Side-chain replacements in an antibody Fv modelled against a low molecular weight phosphatase

A cysteine, carried on a strand just ahead of a short valine and serine loop, was the most distinctive residue of the site studied here. The target was a low molecular weight phosphatase family protein from Actinomycetes, and the binder an antibody Fv. Every structure described, and every conclusion about binding, came from computational prediction rather than measurement.

The target sequence was: MARSRLPSRSRARAASGPRCRAGTRSCSAPRKHPSPTTEGCPTDPTRAFRGAPALRSSVTTDRPTVLFVCVSNGGKSQMAEALLRAHVGDAAAIHSAGTAPKGKINAESAASVARAGASMEAATSKAINRDLLRTADRVIVLGRDAQVEPVEGMKATIERWDTDEPSVRGIEGDERMDLIRDDIRNRVEALADELGLGRRP

The starting Fv was: VH: EVQLVESGGGLVQPGGSLRLSCAASGFTLKGYAIHWVRQAPGKGLEWLGEIYPFDQDTDYADSVKGRFTISADTSKNTAYLQMNSLRAEDTAVYYCARPLSDSDPSPFAYWGQGTLVTVSS VL: DIQMTQSPSSLSASVGDRVTITCRASQDIINVLAWYQQKPGKAPKLLIYSAYILQSGVPSRFSGSGSGTDFTLTISSLQPEDFATYYCQQTYGITSTFGQGTKVEIK

Modelled complex:
């Protein structure tokens, strides 16, 4: 089913700029308490190797999963993803999606988050993954227009952020998008606090 | 008050060209996708394409791709539909429309009143 | 393209009747569907978006339902000003498409 009808889109999936969390050894798969899992290096005091480690039947070590949604997944939800990732790094599994993804990244939004030190360079506009919707710890819809249908067995309640719309008061250009970005940044930082996450080291 | 006003319609011969304008007021065009929709006499609505004026990014319906070009001049708060190689089946009322939200394309909440294009010998 | 098929193409009804119009998408569009009302010589007017959300200023006798591929617009008690043509629209895909329309006429 090849798509000869795909629109001639600009490079919406630009890979310009660095990937999130580039650089040194990324940390890893933490538990809620780092020491017992041991991945502690250097000499983790729990030194789990005095025999086979006991399997923990009820322990969850998963970091929280956050899903941001807007209509196109080219603007607000991508900004939220980038800003939260810049704030907490790998402490959360962070995703975004659209109710009607258009395959484009909003260049104005990308420029705005770059001015704030975050990156949308790896961003792609994509549809909601139903398994992710079901299993995410937080599902947050940005703006008034996107509507997300719940799925059976869904873990989170769908939340809505009625983000700022500076254009209705005559604000244009970079200032407009930066105000939207700053509103979203404040909200993602508050979300990180609710989840018990600190600023990325 | 958000308003869209189309203009530039008229009578044109087959093979001819025509440029329609969509003048926006009550909002800043640069931040919204602008859509073009047409309706042939006695027929339904047909989406033609869209532009996001910030970066001039466009999409087109297959029925008009290659013949129609959407553009915008943000300094004039106006979008345009350039129609080339016109055919009798392009006879229609042409509307421009704006979505409900400025950052995220959504249903078409605001429409102009339309401009009639007649393609006839 | 995602094809949108409306049923019926036209219907006749009396003031006070309950009217239902259906719209079927050729693929799953979740809830990314809008309904419009159009009167002769006028631009379309948005009634409902996201399948079931009423646009501001639209009377509560209008309602929408459905998800996936099958959607319904209902007018619970038809009024004289409701005689018009109704269109569904998907904006899920890269290109947008409308249904062919349903004309609601006075009986």
């Amino acid at each position: 089913m090849a798509r000869s009808r795909l629109p001639s889109r600009s490079r919406a999936r630009a890979a310009s700029g660095p990937r999130c969390r580039a650089g040194t050894r990324s940390c890893s798969a933490p538990r809620k308490h780092p020491s017992p899992t041991t991945e502690g290096c250097p000499t983790d005091p729990t030194r789990a190797f005095r025999g086979a480690p006991a399997l923990r039947s009820s322990v969850t070590t998963d970091r929280p999963t956050v899903l941001f949604v807007c209509v196109s997944n080219g603007g607000k939800s991508q900004m939220a993803e980038a800003l939260l990732r810049a704030h907490v790094g790998d402490a959360a599994a962070i995703h975004s999606a659209g109710t009607a993804p258009k395959g484009k990244i909003n260049a104005e939004s990308a420029a705005s988050v770059a001015r704030a030190g975050a990156s949308m360079e790896a961003a792609t506009s994509k549809a909601i993954n139903r398994d992710l919707l079901r299993t995410a710890d937080r599902v947050i819809v940005l703006g008034r227009d996107a509507q997300v249908e719940p799925v059976e067995g869904m873990k989170a309640t769908i939340e809505r952020w009625d983000t700022d719309e500076p254009s209705v008061r005559g604000i244009e250009g970079d200032e407009r998008m930066d105000l939207i970005r700053d509103d979203i940044r404040n909200r993602v930082e508050a979300l990180a606090d609710e989840l018990g996450l600190g600023r990325r080291p | 008050e958000v308003q869209l006003v189309e203009s530039g319609g008229g009578l044109v011969q087959p093979g001819g060209s025509l440029r329609l304008s969509c003048a926006a007021s009550g909002f800043t065009l640069k931040g919204y996708a602008i859509h073009w929709v047409r309706q042939a006499p006695g027929k339904g609505l047909e989406w033609l394409g869209e532009i996001y004026p910030f970066d001039q990014d466009t999409d087109y319906a297959d029925s008009v791709k290659g013949r129609f070009t959407i553009s915008a001049d943000t300094s004039k708060n106006t979008a345009y539909l350039q129609m080339n190689s016109l055919r009798a089946e392009d006879t229609a009322v042409y509307y421009c429309a704006r979505p409900l939200s400025d950052s995220d394309p959504s249903p078409f909440a605001y429409w102009g009143q339309g401009t009639l294009v007649t393609v006839s010998s | 393209d995602i094809q949108m098929t409306q049923s019926p193409s036209s219907l006749s009804a009396s003031v006070g009747d309950r009217v239902t119009i259906t719209c079927r998408a050729s693929q799953d569009i979740i809830n990314v569907l809008a309904w419009y009302q159009q009167k002769p010589g006028k631009a379309p007017k948005l009634l409902i978006y996201s399948a079931y959300i009423l646009q501001s200023g639209v009377p509560s006798r209008f309602s929408g339902s459905g998800s996936g591929t099958d959607f319904t617009l209902t007018i619970s008690s038809l009024q004289p000003e409701d005689f018009a043509t109704y269109y569904c629209q998907q904006t899920y895909g890269i290109t947008s498409t409308f249904g062919q329309g349903t004309k609601v006429e006075i009986k």

Numbering is sequential along each chain. Heavy- and light-chain residues carry the prefixes H: and L:, while unprefixed residues, such as the cysteine C70, belong to the target. In the starting model, CDR-H3 reached V71, D145, S167 and R176, and CDR-H2 lay against K104, N106, A107 and E108. The light chain met the T99 to K102 loop, D145 and Q147. Each variant was made from the best design so far and compared with it.

The first variant, H:P105A, replaced a CDR-H3 proline that only grazed V71. With this replacement, binding was predicted to be reduced, and the starting design was retained. No reliable pose emerged. So faint a contact hardly explained the loss, although the proline may have supported the loop's shape in this sequence context.

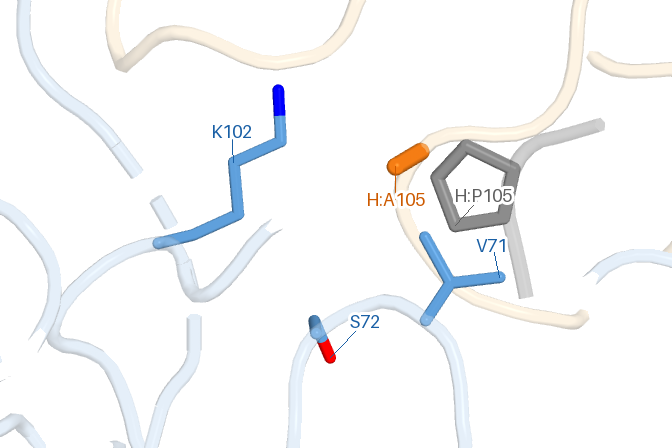
H:P105A is shown with target residues V71, S72 and K102, with the old side chain gray, the new one orange and the target's residues blue. In every panel, a dashed line is a polar contact in that particular model; a bond that most other predictions lack is treated as absent in the text.

H:D104P altered the neighbouring aspartate, which rested against V71. The computed result was a sharp deterioration in binding, and the replacement was dropped. The complex could not be modelled with confidence. Proline restricts the backbone and offers no hydrogen-bond donor, either of which might have been unsuitable here.

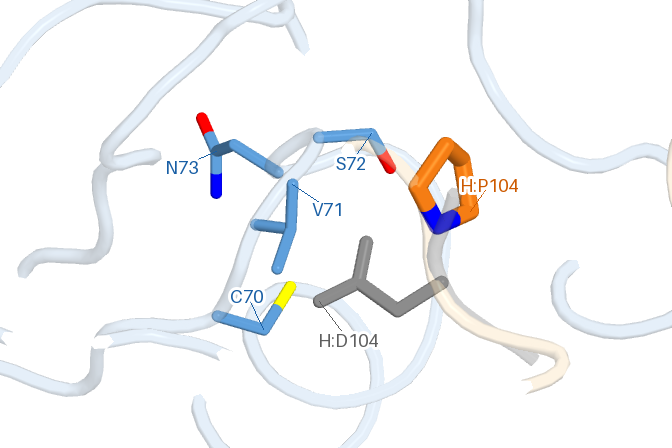
H:D104P is laid onto the earlier design's pose, with C70, V71, S72 and N73.

L:I30V shortened a CDR-L1 residue that had no consistent contact with the target. Modelled in complex, this variant appeared to be a stronger binder, and it became the best design so far. The pose shifted and the valine brushed T99. The smaller side chain may have let the loop settle differently, but the new contact alone seemed too slight to account for the gain.

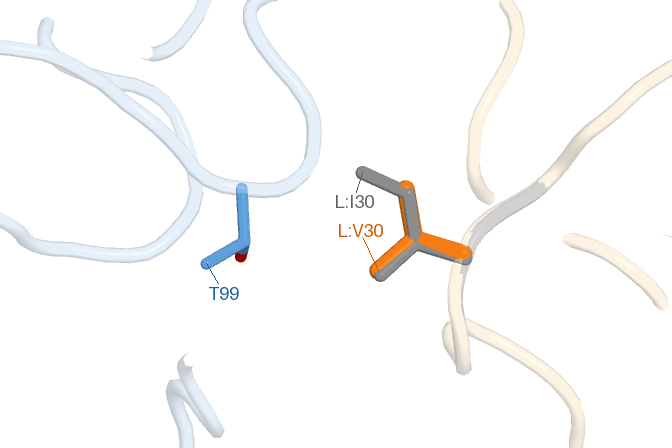
L:I30V is shown with T99, the old binder laid onto the new pose.

In H:Y52L/H:T58V/L:L54Q, the CDR-H2 tyrosine had hydrogen-bonded to R9 and E108 and leaned on R9, H:T58 had skimmed K104, and L:L54 had lain clear of the target. The combination was expected to leave binding about as it was, and it was not adopted. In a different pose, H:L52 and L:Q54 made no lasting contact, while H:V58 still skimmed K104. The tyrosine's hydrogen bonds were apparently dispensable in this combination, perhaps because the new pose compensated.

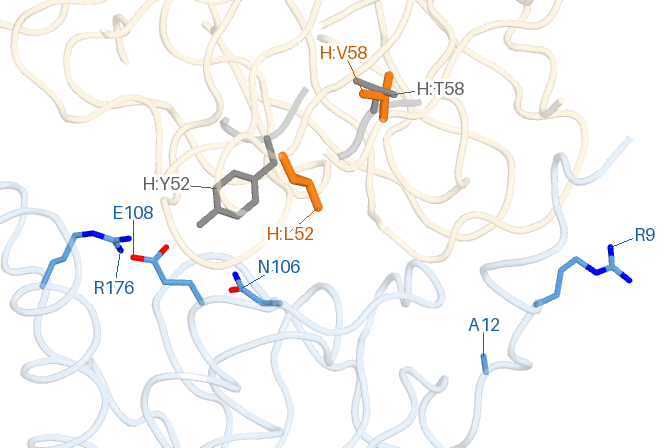
H:Y52L and H:T58V are shown with R9, A12, N106, E108 and R176.

H:S101G/H:D104S/L:I53F involved CDR-H3 and CDR-L2. H:S101 had lightly touched D145 and L:I53 had done the same at Q147, whereas H:D104 had pressed against C70 and V71 and hydrogen-bonded to S72 and the V71 backbone. With these replacements, predicted binding was greatly enhanced, and all were carried forward. The Fv took a different pose, in which H:G101 had no stable contact, H:S104 hydrogen-bonded to D145, and L:F53 lay against R144 and D145. A neutral hydroxyl plausibly suited D145 better than another carboxylate would, and the aromatic ring offered a broad face to the arginine. The individual contributions could not be separated.

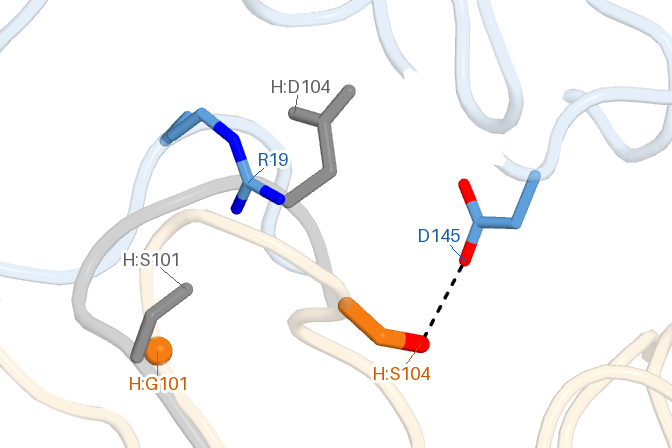
H:D104S and H:S101G are shown with R19 and D145, the old binder laid onto the new pose.

H:Y32E/H:G101L/L:Y52K replaced a CDR-H1 tyrosine at the fringe of S167, E172 and R176, the newly introduced glycine, and a CDR-L2 tyrosine that grazed Q147. Binding deteriorated in the prediction, so the set was discarded. The pose shifted and H:D102 came to rest against R176, but H:E32 merely brushed that arginine, and neither H:L101 nor L:K52 engaged the target. The new charges seemingly found no firm partners, though the contacts did not establish a cause.

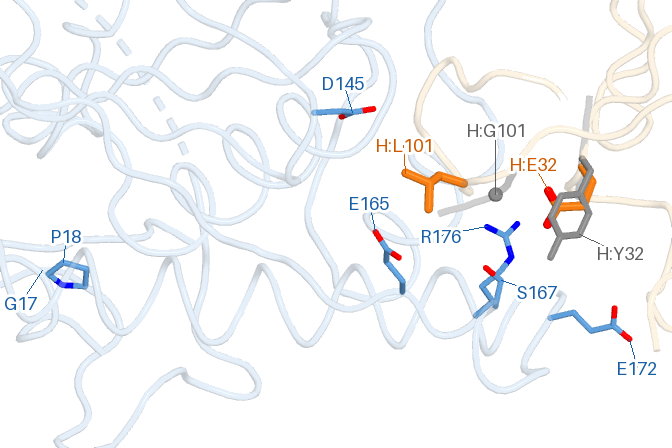
H:Y32E and H:G101L are shown with D145, E165, S167, E172 and R176.

In H:D57E/H:D102G/H:S103R, the original H:D57 had formed a salt bridge with K104, and H:S103 had lightly touched D145 and E165. H:D102 had paired with R176, hydrogen-bonded to the side chain and backbone of S167, and lain against E165. The modelled variant appeared to be a much weaker binder and was set aside. It yielded no dependable pose. Loss of the H:D102 network was a plausible cause, although the longer acid or the bulky arginine could also have contributed.

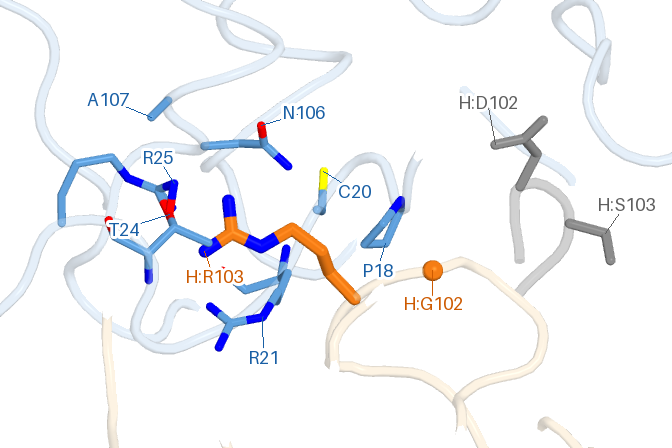
H:D102G and H:S103R are laid onto the earlier design's pose, with P18, C20, R21, N106 and A107.

H:F54Y/H:D59E/L:Y92L changed the phenylalanine covering A107 and E108, another aspartate paired with K104, and the CDR-L3 tyrosine resting on A100. These replacements were expected to weaken binding severely and were not kept. No confident placement was found. Although the chemical changes were modest, at least one of these positions may have required a close fit.

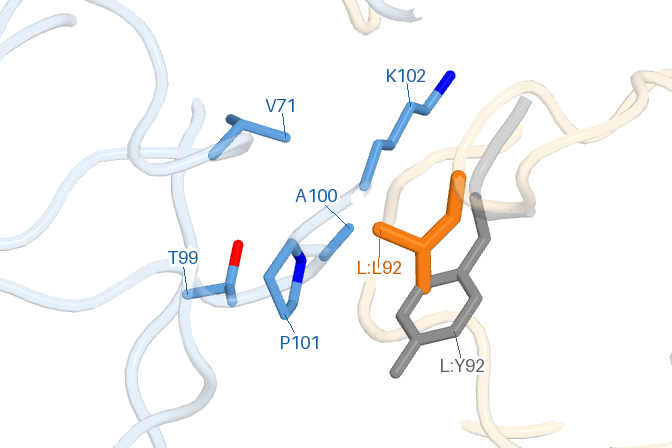
L:Y92L is laid onto the earlier design's pose, with V71, T99, A100, P101 and K102.

In H:A33L/L:V32A/L:Y52R, the CDR-H1 alanine had lacked a steady contact, while L:V32 and L:Y52 had only skimmed A100 and Q147, respectively. With this set applied, computed binding was greatly reduced, and the best design so far stood. The pose differed, and L:R52 formed a salt bridge with E149, while L:A32 still skimmed A100 and H:L33 remained out of contact. The new ion pair was apparently insufficient, and the contacts left the loss unexplained.

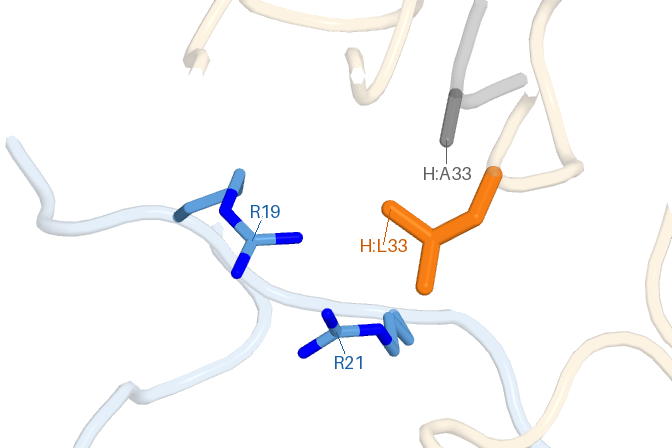
H:A33L is shown with R19 and R21.

H:T28K/H:D102T/L:I94Y replaced a CDR-H1 threonine that lay against and hydrogen-bonded to E172, the aspartate engaging S167 and R176, and a CDR-L3 isoleucine resting on K102. The prediction was a marked deterioration in binding, and the variant was rejected. Its pose was uncertain. Threonine, like glycine, could not supply a charge for R176, a possible reason that the accompanying replacements prevented from being confirmed.

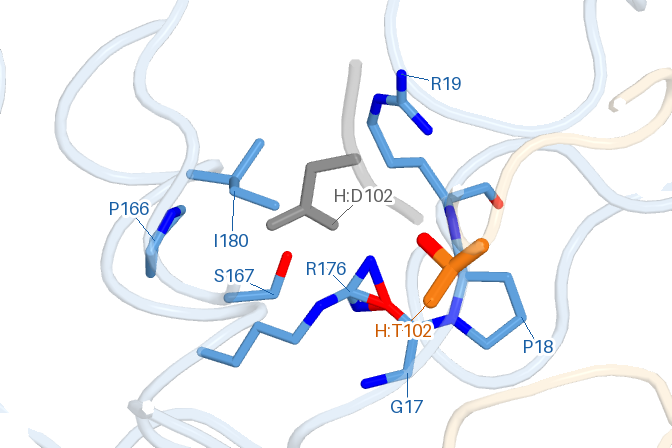
H:D102T is laid onto the earlier design's pose, with P166, S167, R176 and I180.

H:D55L/H:D57N/H:D102Y exchanged the aspartates that met A107, K104 and R176, respectively. In the model this variant seemed a far weaker binder, and it went no further. Again no trustworthy pose was obtained. Neutralising the partners of both K104 and R176 probably removed attraction on which the interface depended.

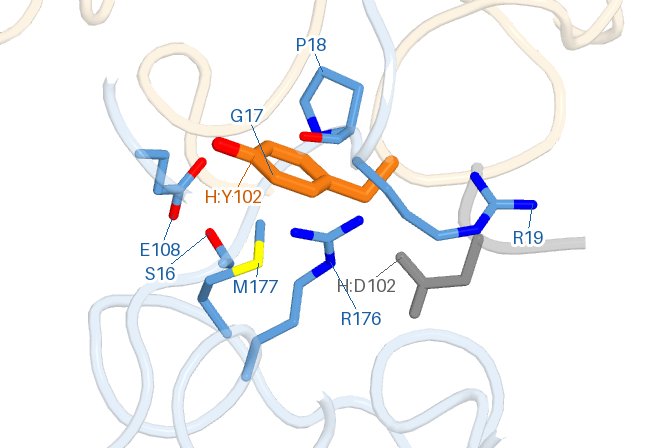
H:D102Y is laid onto the earlier design's pose, with R19, E108, R176 and M177.

H:S103D altered only the CDR-H3 serine at the edge of D145 and E165. It was expected to weaken binding considerably and was not retained. The aspartate hydrogen-bonded to S72, but in a different pose. With the rest of the loop unchanged, a new negative charge near those acidic residues may have disfavoured the previous arrangement.

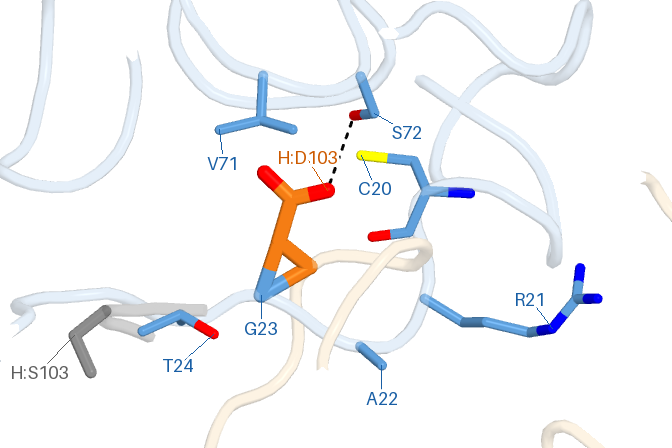
H:S103D is shown with C20, R21, V71 and S72, the old binder laid onto the new pose.

H:G31T/H:D59K/H:S103V changed the same serine, a CDR-H1 glycine that brushed E108, and an aspartate paired with K104. With these replacements, predicted binding was strongly reduced, and the set was dropped. In a shifted pose, H:T31 lay against R176, and H:D102 against S167 and R176. H:V103 met K76 and hydrogen-bonded through its backbone to S4 and R5. H:K59 lost contact, however, and reversing the charge opposite K104 may have outweighed these additions.

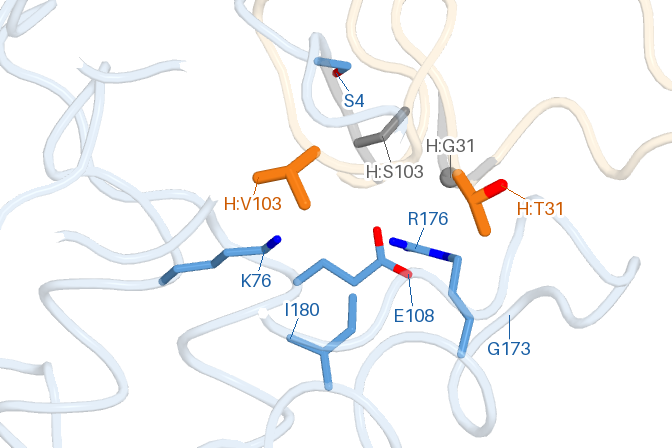
H:S103V and H:G31T are shown with S4, K76, E108 and R176, the old binder laid onto the new pose.

H:Q56G/H:S103D/H:P105A combined two previously tried replacements with a glycine in CDR-H2. Neither H:Q56 nor H:P105 had a persistent contact at this stage, and H:S103 still grazed D145 and E165. Computed binding improved, and the variant became the best design so far. As the pose shifted, H:D103 settled against S72 and hydrogen-bonded to its side chain and backbone. H:A105 brushed V71 and K102, and the H:S104 backbone bonded to K102. H:G56 stayed out of contact, and H:D102 gave up its hydrogen bonds to S167 while keeping R176. Both CDR-H3 replacements had been unfavourable alone, H:P105A in the starting background. Removing the proline may now have let the loop seat the aspartate, though a role for H:G56 could not be excluded.

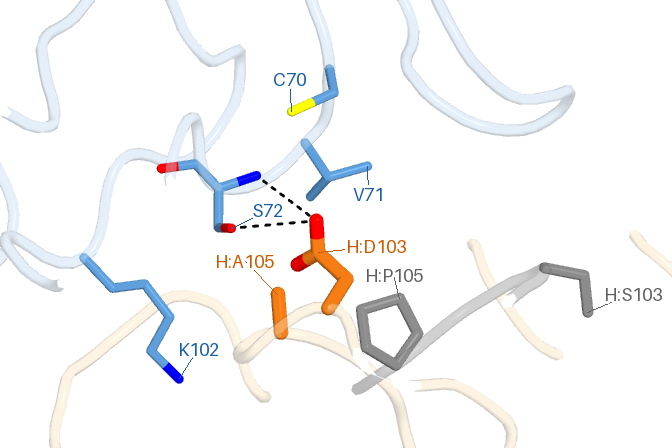
H:S103D and H:P105A are shown with C70, V71, S72 and K102, the old binder laid onto the new pose.

This variant, H:Q56G/H:S101G/H:S103D/H:D104S/H:P105A/L:I30V/L:I53F relative to the start, was the best overall. It had a confidently modelled interface and was predicted to bind far better than the starting Fv.

Its sequence was: VH: EVQLVESGGGLVQPGGSLRLSCAASGFTLKGYAIHWVRQAPGKGLEWLGEIYPFDGDTDYADSVKGRFTISADTSKNTAYLQMNSLRAEDTAVYYCARPLGDDSASPFAYWGQGTLVTVSS VL: DIQMTQSPSSLSASVGDRVTITCRASQDIVNVLAWYQQKPGKAPKLLIYSAYFLQSGVPSRFSGSGSGTDFTLTISSLQPEDFATYYCQQTYGITSTFGQGTKVEIK

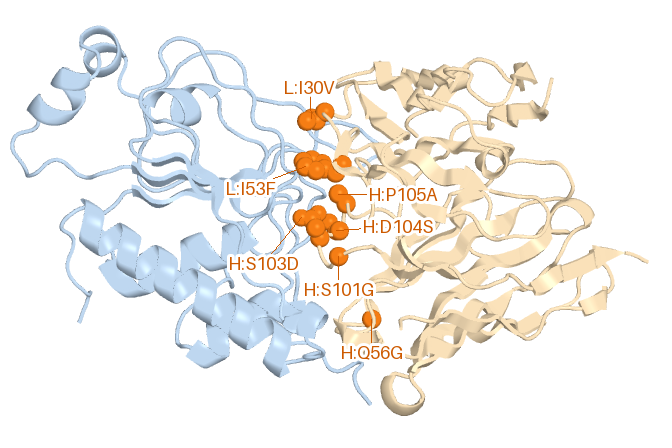
The whole final complex is shown with the target pale blue, the binder pale orange and the side chains that differ from the start as orange spheres.

The predictions favoured aspartates facing the target's basic residues, with H:D57 and H:D59 at K104 and H:D102 at R176. They also favoured aromatic side chains, with H:F54 on A107 and E108, L:Y92 on A100, and L:F53 on R144 and D145. Around these, L:I94 and the CDR-L3 backbone held K102, and the small polar L:N31, L:S50 and L:S67 met D145 and Q147. In CDR-H3 the preferred arrangement placed H:D103 at S72 among the small H:G101, H:S104 and H:A105. The models argued against a proline at H:104, against H:S103D on its own, and against disturbing the aspartates at K104 and R176, although those were only ever replaced in combination.